# Minibinder variants against a Bacillus SLH domain-containing protein

The binder covers a largely helical surface of an SLH domain-containing protein from Bacillus. The surface includes a nonpolar patch bordered by arginines and, toward the N-terminus, a pair of isoleucines and a loop bearing aromatic side chains. The binder is a 63-residue miniprotein that lays two helices across this site.

Target sequence: MAGNKIINGYGNGYFGANDNLTREQLVAVLYKSLSLPDTSDNPFTDINDSPFKKEILSLTKSGIFSVNGEKTFNPKNTATRAEIAVVLTKAFNLKIKANYEFNDMKDHWANEYVKALYSNGIASGTGNKNFNSGANVSRAEMAVFLYRAINLNPNFVPKPI

Starting binder sequence: SRFAGMTRREREELIRHLERQLAELQMYFADLVRKGKANSALGTLFKELIAEYKQMLRELRAM

Co-folded model of the target and the binder:
């Protein structure tokens, strides 16, 4: 715990691997791990300067990301644990294997995606039966989630939270 | 150093935290190696993260 406070207190850019993941960085990591078709069809207004424009378009065409009403991707925004739950569920076509709910996810819009992640053994809580859906995700945390999603055990038996 | 301004207590706590995180990353990377996936996109990401954690630890221990 104290180490996490120290890292957070010195700002995200000081620690690289423990940096908060931006949405475009999430895209880059996910795209490299998948074999998805490319497209030049750009529904967004704000990605022309992103170095990951191709990857953003590919994942969006594949249904992993959606187009909001404002047609913005927000590539520099940090990714939250809720957003990770959505994109991994969609990217790996995860199904809910058991209907276990975190204390802080009742009525939350991402609840079904979080259930999919937990029941497949990809993500666990942050303590006190909480998921902490609004927390930022680090590059290291994303790598672990991605490892678990790629190496999914079909015989995994989820336990109650 | 990017860690300038830390107390000795803060530095020691951060070292322990980074050591735990590095061990976890190394455990998952070892599994990727056993699966022949060390040079995959994911394997490369784990190598990069491990190198970054090792560098942070070298800097902290040199203070």
């Amino acid at each position: 715990m104290a180490g996490n406070k120290i890292i957070n207190g010195y700002g995200n850019g000081y620690f690289g691997a423990n940096d908060n993941l931006t949405r475009e960085q999430l895209v880059a990591v996910l795209y490299k791990s998948l074999s998805l078709p490319d497209t030049s069809d750009n529904p967004f207004t704000d990605i022309n300067d992103s170095p990951f424009k191709k990857e953003i378009l590919s994942l969006t065409k594949s249904g992993i990301f959606s187009v909001n009403g404002e047609k913005t991707f927000n590539p520099k925004n940090t990714a939250t644990r809720a957003e990770i739950a959505v994109v991994l569920t969609k990217a790996f076509n995860l199904k809910i294997k058991a209907n276990y709910e975190f204390n802080d996810m009742k009525d939350h819009w991402a609840n079904e995606y979080v259930k999919a992640l937990y029941s497949n053994g990809i993500a666990s809580g942050t303590g006190n039966k909480n998921f902490n859906s609004g927390a930022n995700v680090s590059r290291a945390e994303m790598a672990v989630f991605l490892y678990r999603a790629i190496n999914l055990n079909p015989n995994f038996v989820p336990k109650p939270i | 150093s990017r860690f300038a301004g830390m107390t000795r207590r803060e530095r020691e706590e951060l070292i322990r935290h980074l050591e735990r995180q590095l061990a976890e990353l190394q455990m998952y990377f070892a599994d990727l190696v056993r699966k022949g996936k060390a040079n995959s996109a994911l394997g490369t990401l784990f190598k990069e993260l491990i190198a970054e954690y090792k560098q942070m630890l070298r800097e902290l221990r040199a203070m």

All structures and all changes in binding described here are computed predictions, unconfirmed by measurement. Each variant adds one mutation to the current lead, the best design so far, which at first is the starting binder.

## 1. Tyr53 to Phe

Tyr53, in the binder's second helix, rests against target Ala17. Seemingly, the Phe variant's predicted affinity is about the same as that of the current lead. Phe53 keeps the contact and also reaches target Ala140, which suggests that the hydroxyl contributes little. The mutation is not carried forward.

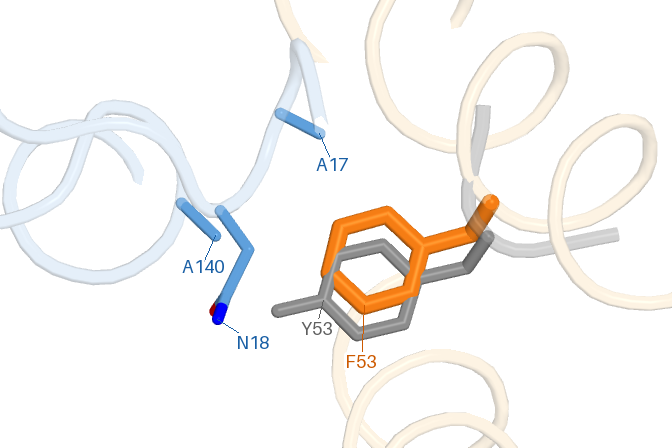
Binder Tyr53 to Phe, with the old side chain in gray, the new one in orange, and target Ala17, Asn18 and Ala140 in blue. Here and below, any dashes link polar atoms that lie close in one sampled model; a bond that most other predictions lack is treated as absent in the text.

## 2. Gln21 to Glu

Gln21, in the binder's first helix, has no steady contact with the target. For the Glu variant, modelled binding probably improves, and it becomes the current lead.

Glu21 lies against target Met1, as do binder Glu24 and Leu25, and Tyr53 gains target Ala140. Meanwhile, binder Leu14 and His17 lose target Ile6 and Gly3, respectively. No salt bridge appears, so the benefit may come from how the helix settles rather than from the new charge itself.

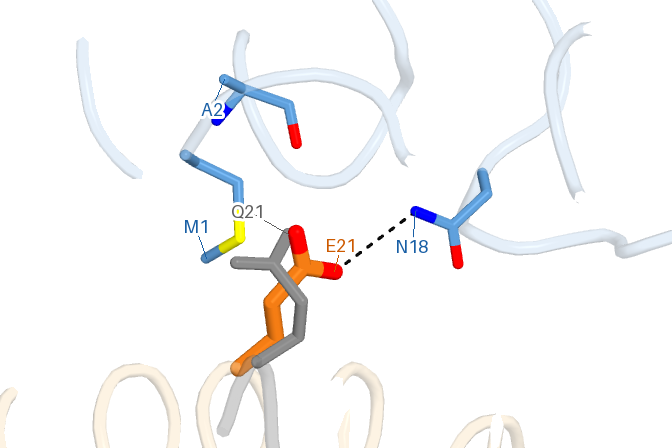
Binder Gln21 to Glu, with target Met1, Ala2 and Asn18.

## 3. Met56 to Thr

Met56, late in the binder's second helix, leans on target Phe15. The short version for Met56 to Thr: likely no change in predicted binding. The shorter threonine only grazes the ring, and target Ile6 trades binder Met6 for Leu14. Close packing at position 56 appears dispensable. The current lead keeps Met56.

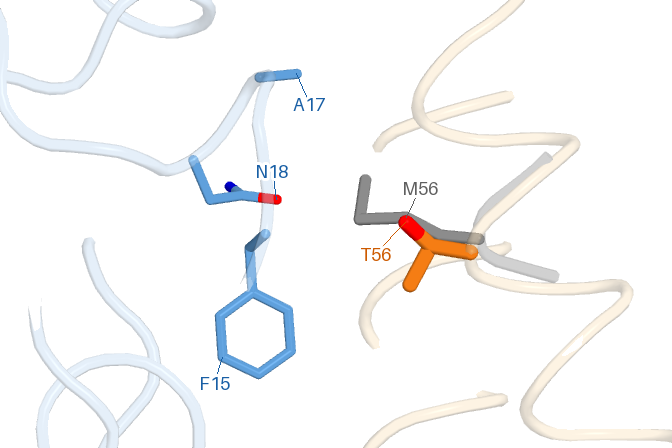
Binder Met56 to Thr, with target Phe15, Ala17 and Asn18.

## 4. Tyr28 to Trp

Tyr28, in the binder's first helix, sits against target Val144 and Tyr147 and hydrogen-bonds to target Arg148. For the Trp variant, predicted affinity relative to the current lead falls sharply.

The model cannot place this variant reliably, so its contacts are unknown. Plausibly, the larger indole, which lacks a hydroxyl, cannot reproduce tyrosine's combination of fit and hydrogen bonding. Tyr28 stays.

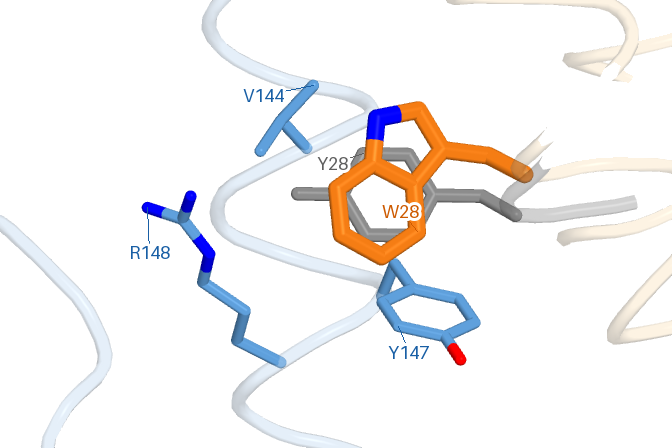
Binder Tyr28 to Trp, with target Val144, Tyr147 and Arg148.

## 5. Leu49 to Met

Leu49, in the binder's second helix, touches target Ala17, Arg139 and Ala140. The computed verdict on Leu49 to Met: a loss.

Met49 keeps the latter two contacts but gives up Ala17. Among other shifts, binder Glu24 and Leu25 leave target Met1, and binder Phe3 moves from target Phe15 to Tyr14. The longer side chain may fit poorly here and disturb the binder's seating. The mutation is dropped.

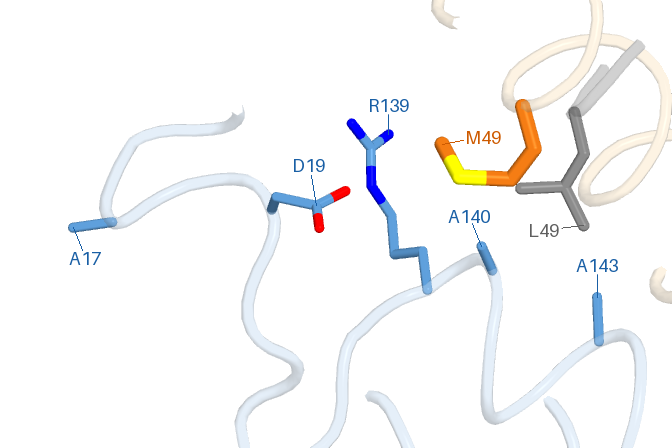
Binder Leu49 to Met, with target Ala17, Asp19, Arg139, Ala140 and Ala143.

## 6. Arg9 to Glu

Arg9, early in the binder's first helix, has no regular partner on the target. The Glu variant's computed affinity seems to match that of the current lead. Glu9 makes no lasting contact either, which probably explains why reversing the charge matters so little. Arg9 is retained.

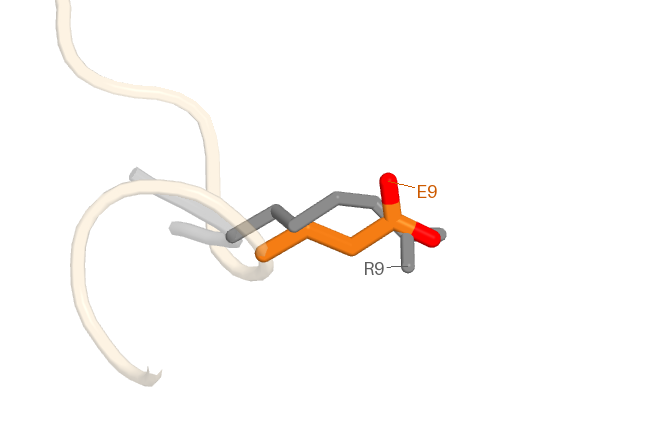
Binder Arg9 to Glu, with no target residue near enough to draw.

## 7. Leu25 to Met

Leu25, in the binder's first helix, contacts target Met1 in the current lead. With Met at position 25, binding is predicted to improve, and the mutation is carried forward alongside Glu21.

Met25 itself only brushes target Val144, but binder Leu42 gains target Ala143 and binder Phe46 gains Val144. Contacts from binder Met6, Glu13 and Glu21 to the target's N-terminal region lapse. The flexible, unbranched methionine may let its neighbors settle more closely onto the nonpolar patch.

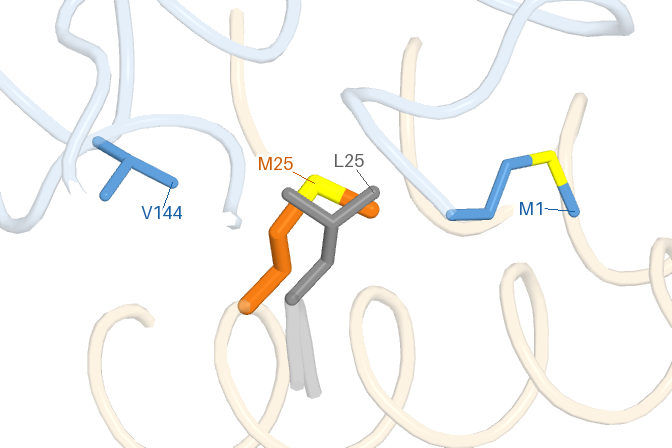
Binder Leu25 to Met, with target Met1 and Val144.

## 8. Leu49 to Ala

Binder Leu49 now lies against target Arg139 and Ala140. The short version for Leu49 to Ala: better binding is expected. This variant becomes the current lead.

Ala49 touches only Ala140. Binder Met25 now reaches that residue too, and Leu45 gains target Met142, although Glu52 loses its salt bridge to target Arg139. Taken with the result for Met49, this suggests a tight spot where a small side chain lets the surrounding residues close in.

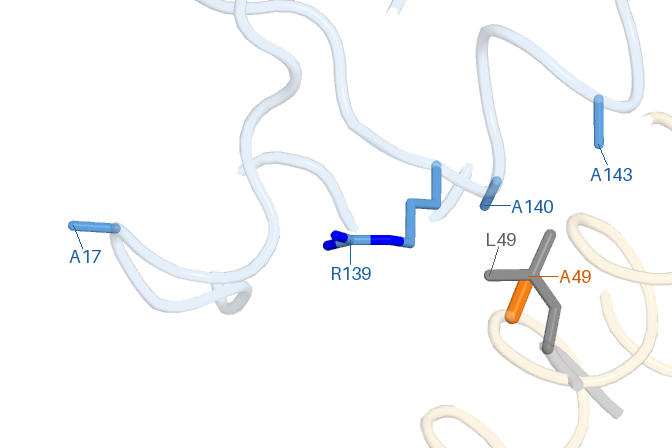
Binder Leu49 to Ala, with target Ala17, Arg139, Ala140 and Ala143.

## 9. Tyr53 to Asp

In the current lead, binder Tyr53 contacts target Phe15 and Ala140. For the Asp variant, predicted affinity stays level.

Asp53 has no steady partner, and binder Arg2, Phe3 and Leu14 lose their hold on target Tyr14. In exchange, Leu14 meets target Tyr10, Glu21 meets target Ala140, and Glu52 again pairs with target Arg139. These shifts may roughly cancel. Tyr53 stays.

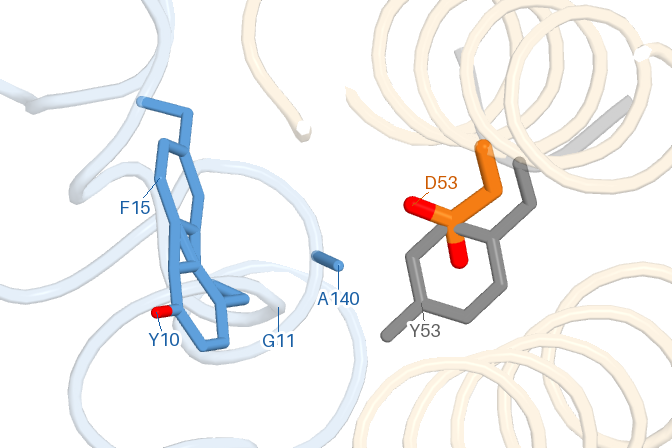
Binder Tyr53 to Asp, with target Tyr10, Gly11, Phe15 and Ala140.

## 10. Leu45 to Lys

Leu45, in the binder's second helix, sits among target Val29, Arg139, Met142 and Ala143. The computed verdict on Leu45 to Lys: a large loss.

Lys45 keeps only the packing against Val29 and brings its positive charge close to that of Arg139. Lost hydrophobic contact and electrostatic repulsion probably both contribute. The current lead keeps Leu45.

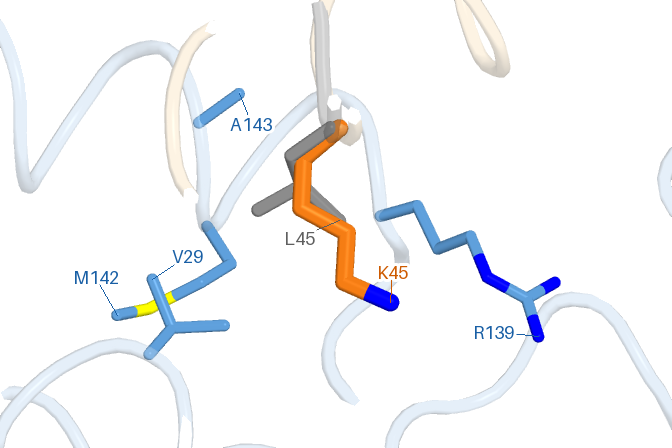
Binder Leu45 to Lys, with target Val29, Arg139, Met142 and Ala143.

## 11. Leu14 to Tyr

Leu14, in the binder's first helix, touches target Ile6 and Tyr14. Seemingly, the Tyr variant's modelled affinity is no different from the current lead's.

The new tyrosine hydrogen-bonds to target Asn12 and rests on target Phe15. Binder Phe3 and Met6 also gain Phe15 as Tyr53 loses it, and the contacts with target Tyr14 disappear. This loop appears to accept alternative arrangements about equally. Leu14 is retained.

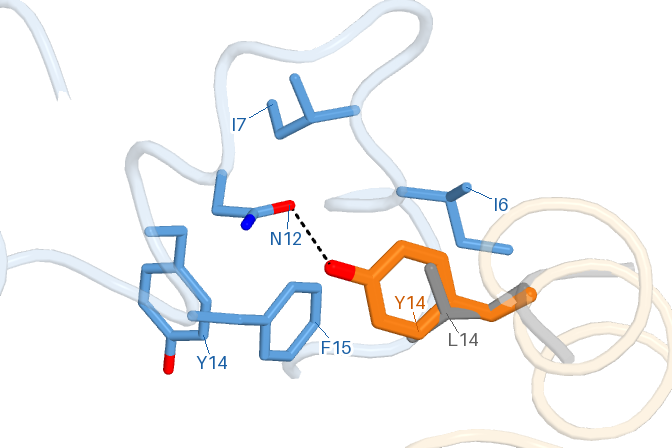
Binder Leu14 to Tyr, with target Ile6, Ile7, Asn12, Tyr14 and Phe15.

## 12. Glu21 to Val

In the current lead, binder Glu21 no longer has a steady target contact. For the Val variant, modelled binding probably persists unchanged.

Val21 meets target Tyr10, and binder His17 gains a hydrogen bond to the backbone of target Gly9, while Arg2 loses its bond to target Tyr14. The negative charge at position 21 therefore seems unnecessary in this background. Valine offers no clear advantage, so Glu21 stays.

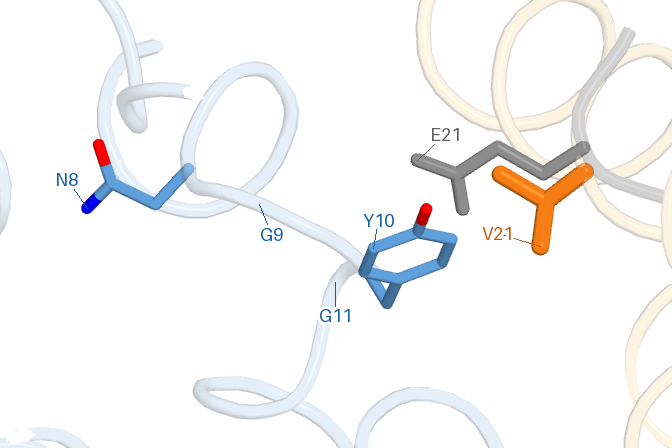
Binder Glu21 to Val, with target Asn8, Gly9, Tyr10 and Gly11.

## 13. Glu10 to Gln

Glu10, early in the binder's first helix, lies against target Ile6. The short version for Glu10 to Gln: no change in binding is expected. Gln10 makes only glancing contact with Ile6. A nonpolar partner offers no charge pairing, so removing the charge presumably costs little. The mutation is not kept.

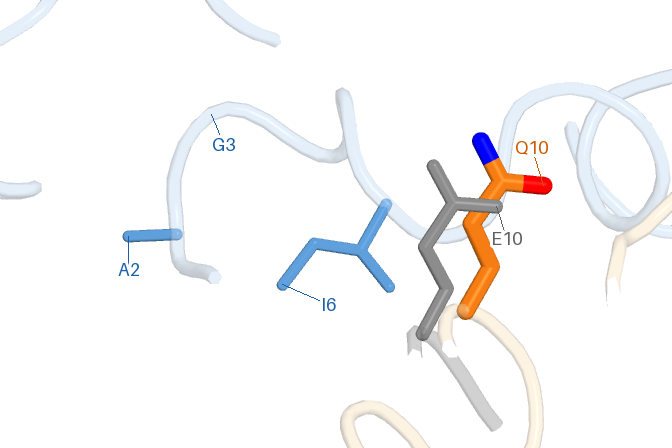
Binder Glu10 to Gln, with target Ala2, Gly3 and Ile6.

## 14. Met56 to Lys

Binder Met56 still rests on target Phe15. For the Lys variant, predicted affinity holds level with the current lead.

Lys56 keeps the ring contact and adds a salt bridge to target Asp19. Nearby, target Arg139 switches its salt bridge from binder Glu48 to Glu52. Exposed ion pairs often barely repay the cost of displacing water, which may be why the extra one brings no gain. Met56 stays.

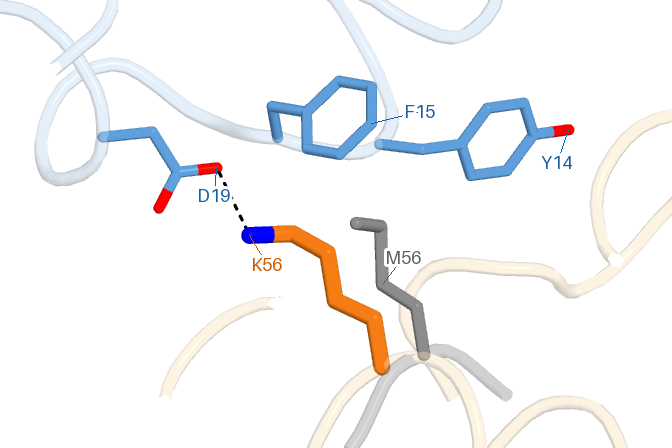
Binder Met56 to Lys, with target Tyr14, Phe15 and Asp19.

## 15. Thr44 to Ile

Thr44, in the binder's second helix, makes no persistent contact with the target. The computed verdict on Thr44 to Ile: neutral. Ile44 also finds no partner, so its extra nonpolar surface apparently goes unused. Binder Leu14 loses target Tyr14 at no evident cost. The current lead is unchanged.

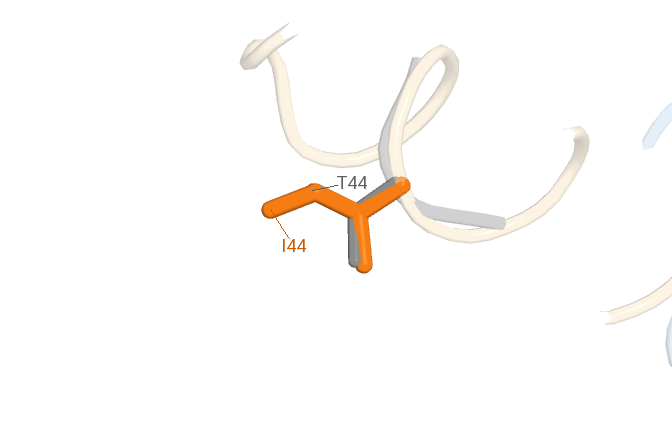
Binder Thr44 to Ile, with no target residue close enough to show.

## 16. Tyr28 to Trp

With Met25 and Ala49 in place, binder Tyr28 still contacts target Val144 and Tyr147 and hydrogen-bonds to target Arg148. Seemingly, the Trp variant's predicted affinity is far lower than that of the current lead.

Trp28 touches both Val144 and Tyr147, but the hydrogen bond is gone. Binder Glu24 also loses its salt bridge to Arg148, Asp31 its packing against Tyr147, and Phe46 its contact with Val144. The bulkier ring likely unsettles this whole cluster. Tyr28 stays.

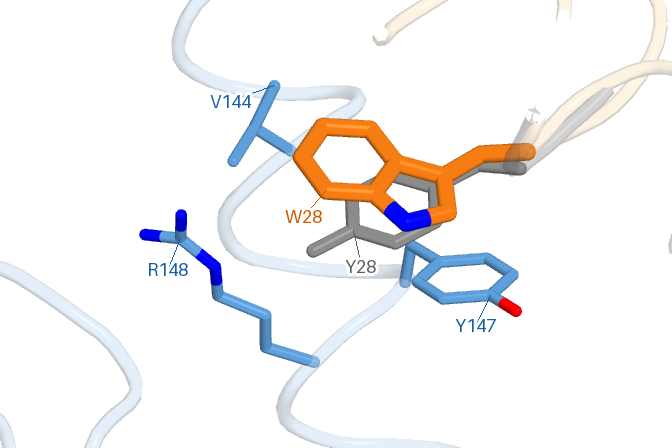
Binder Tyr28 to Trp, beside target Val144, Tyr147 and Arg148.

## The final design

The best design overall is variant 8, which combines Gln21 to Glu, Leu25 to Met and Leu49 to Ala. It is predicted to bind far better than the starting binder, and its interface is modelled with confidence.

Final binder sequence: SRFAGMTRREREELIRHLERELAEMQMYFADLVRKGKANSALGTLFKEAIAEYKQMLRELRAM

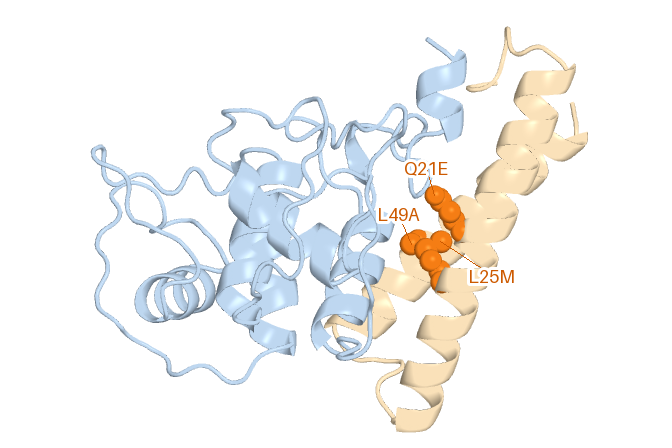
The final complex, with the target in pale blue, the binder in pale orange, and binder Glu21, Met25 and Ala49 as orange spheres.

## What this target wants from a binder

The predictions favor close nonpolar packing along the target helix that runs from Arg139 past Arg148. Binder Tyr28 and Leu45 are the clearest anchors: tyrosine provides both a ring and a hydrogen bond, and leucine fills the site beside target Val29 and Met142. Binder Leu32, Leu42 and Phe46 extend the packing, while Glu24 and Glu48 pair with target Arg148 and Arg139, respectively, though no variant tests these supporting residues.

Around the anchors, fit appears to count for more than bulk. The predictions favor flexible Met at binder position 25 and small Ala at 49, both of which bring new contacts for their neighbors. Glu is favored over Gln at 21, although Val does as well in a later background. Binder positions 9, 10, 14, 44, 53 and 56 tolerate the mutations tried, without a predicted gain.

The changes to avoid in the binder, according to the predictions, are a bulky Trp at 28, a long Met at 49, and a positively charged Lys at 45, next to target Arg139.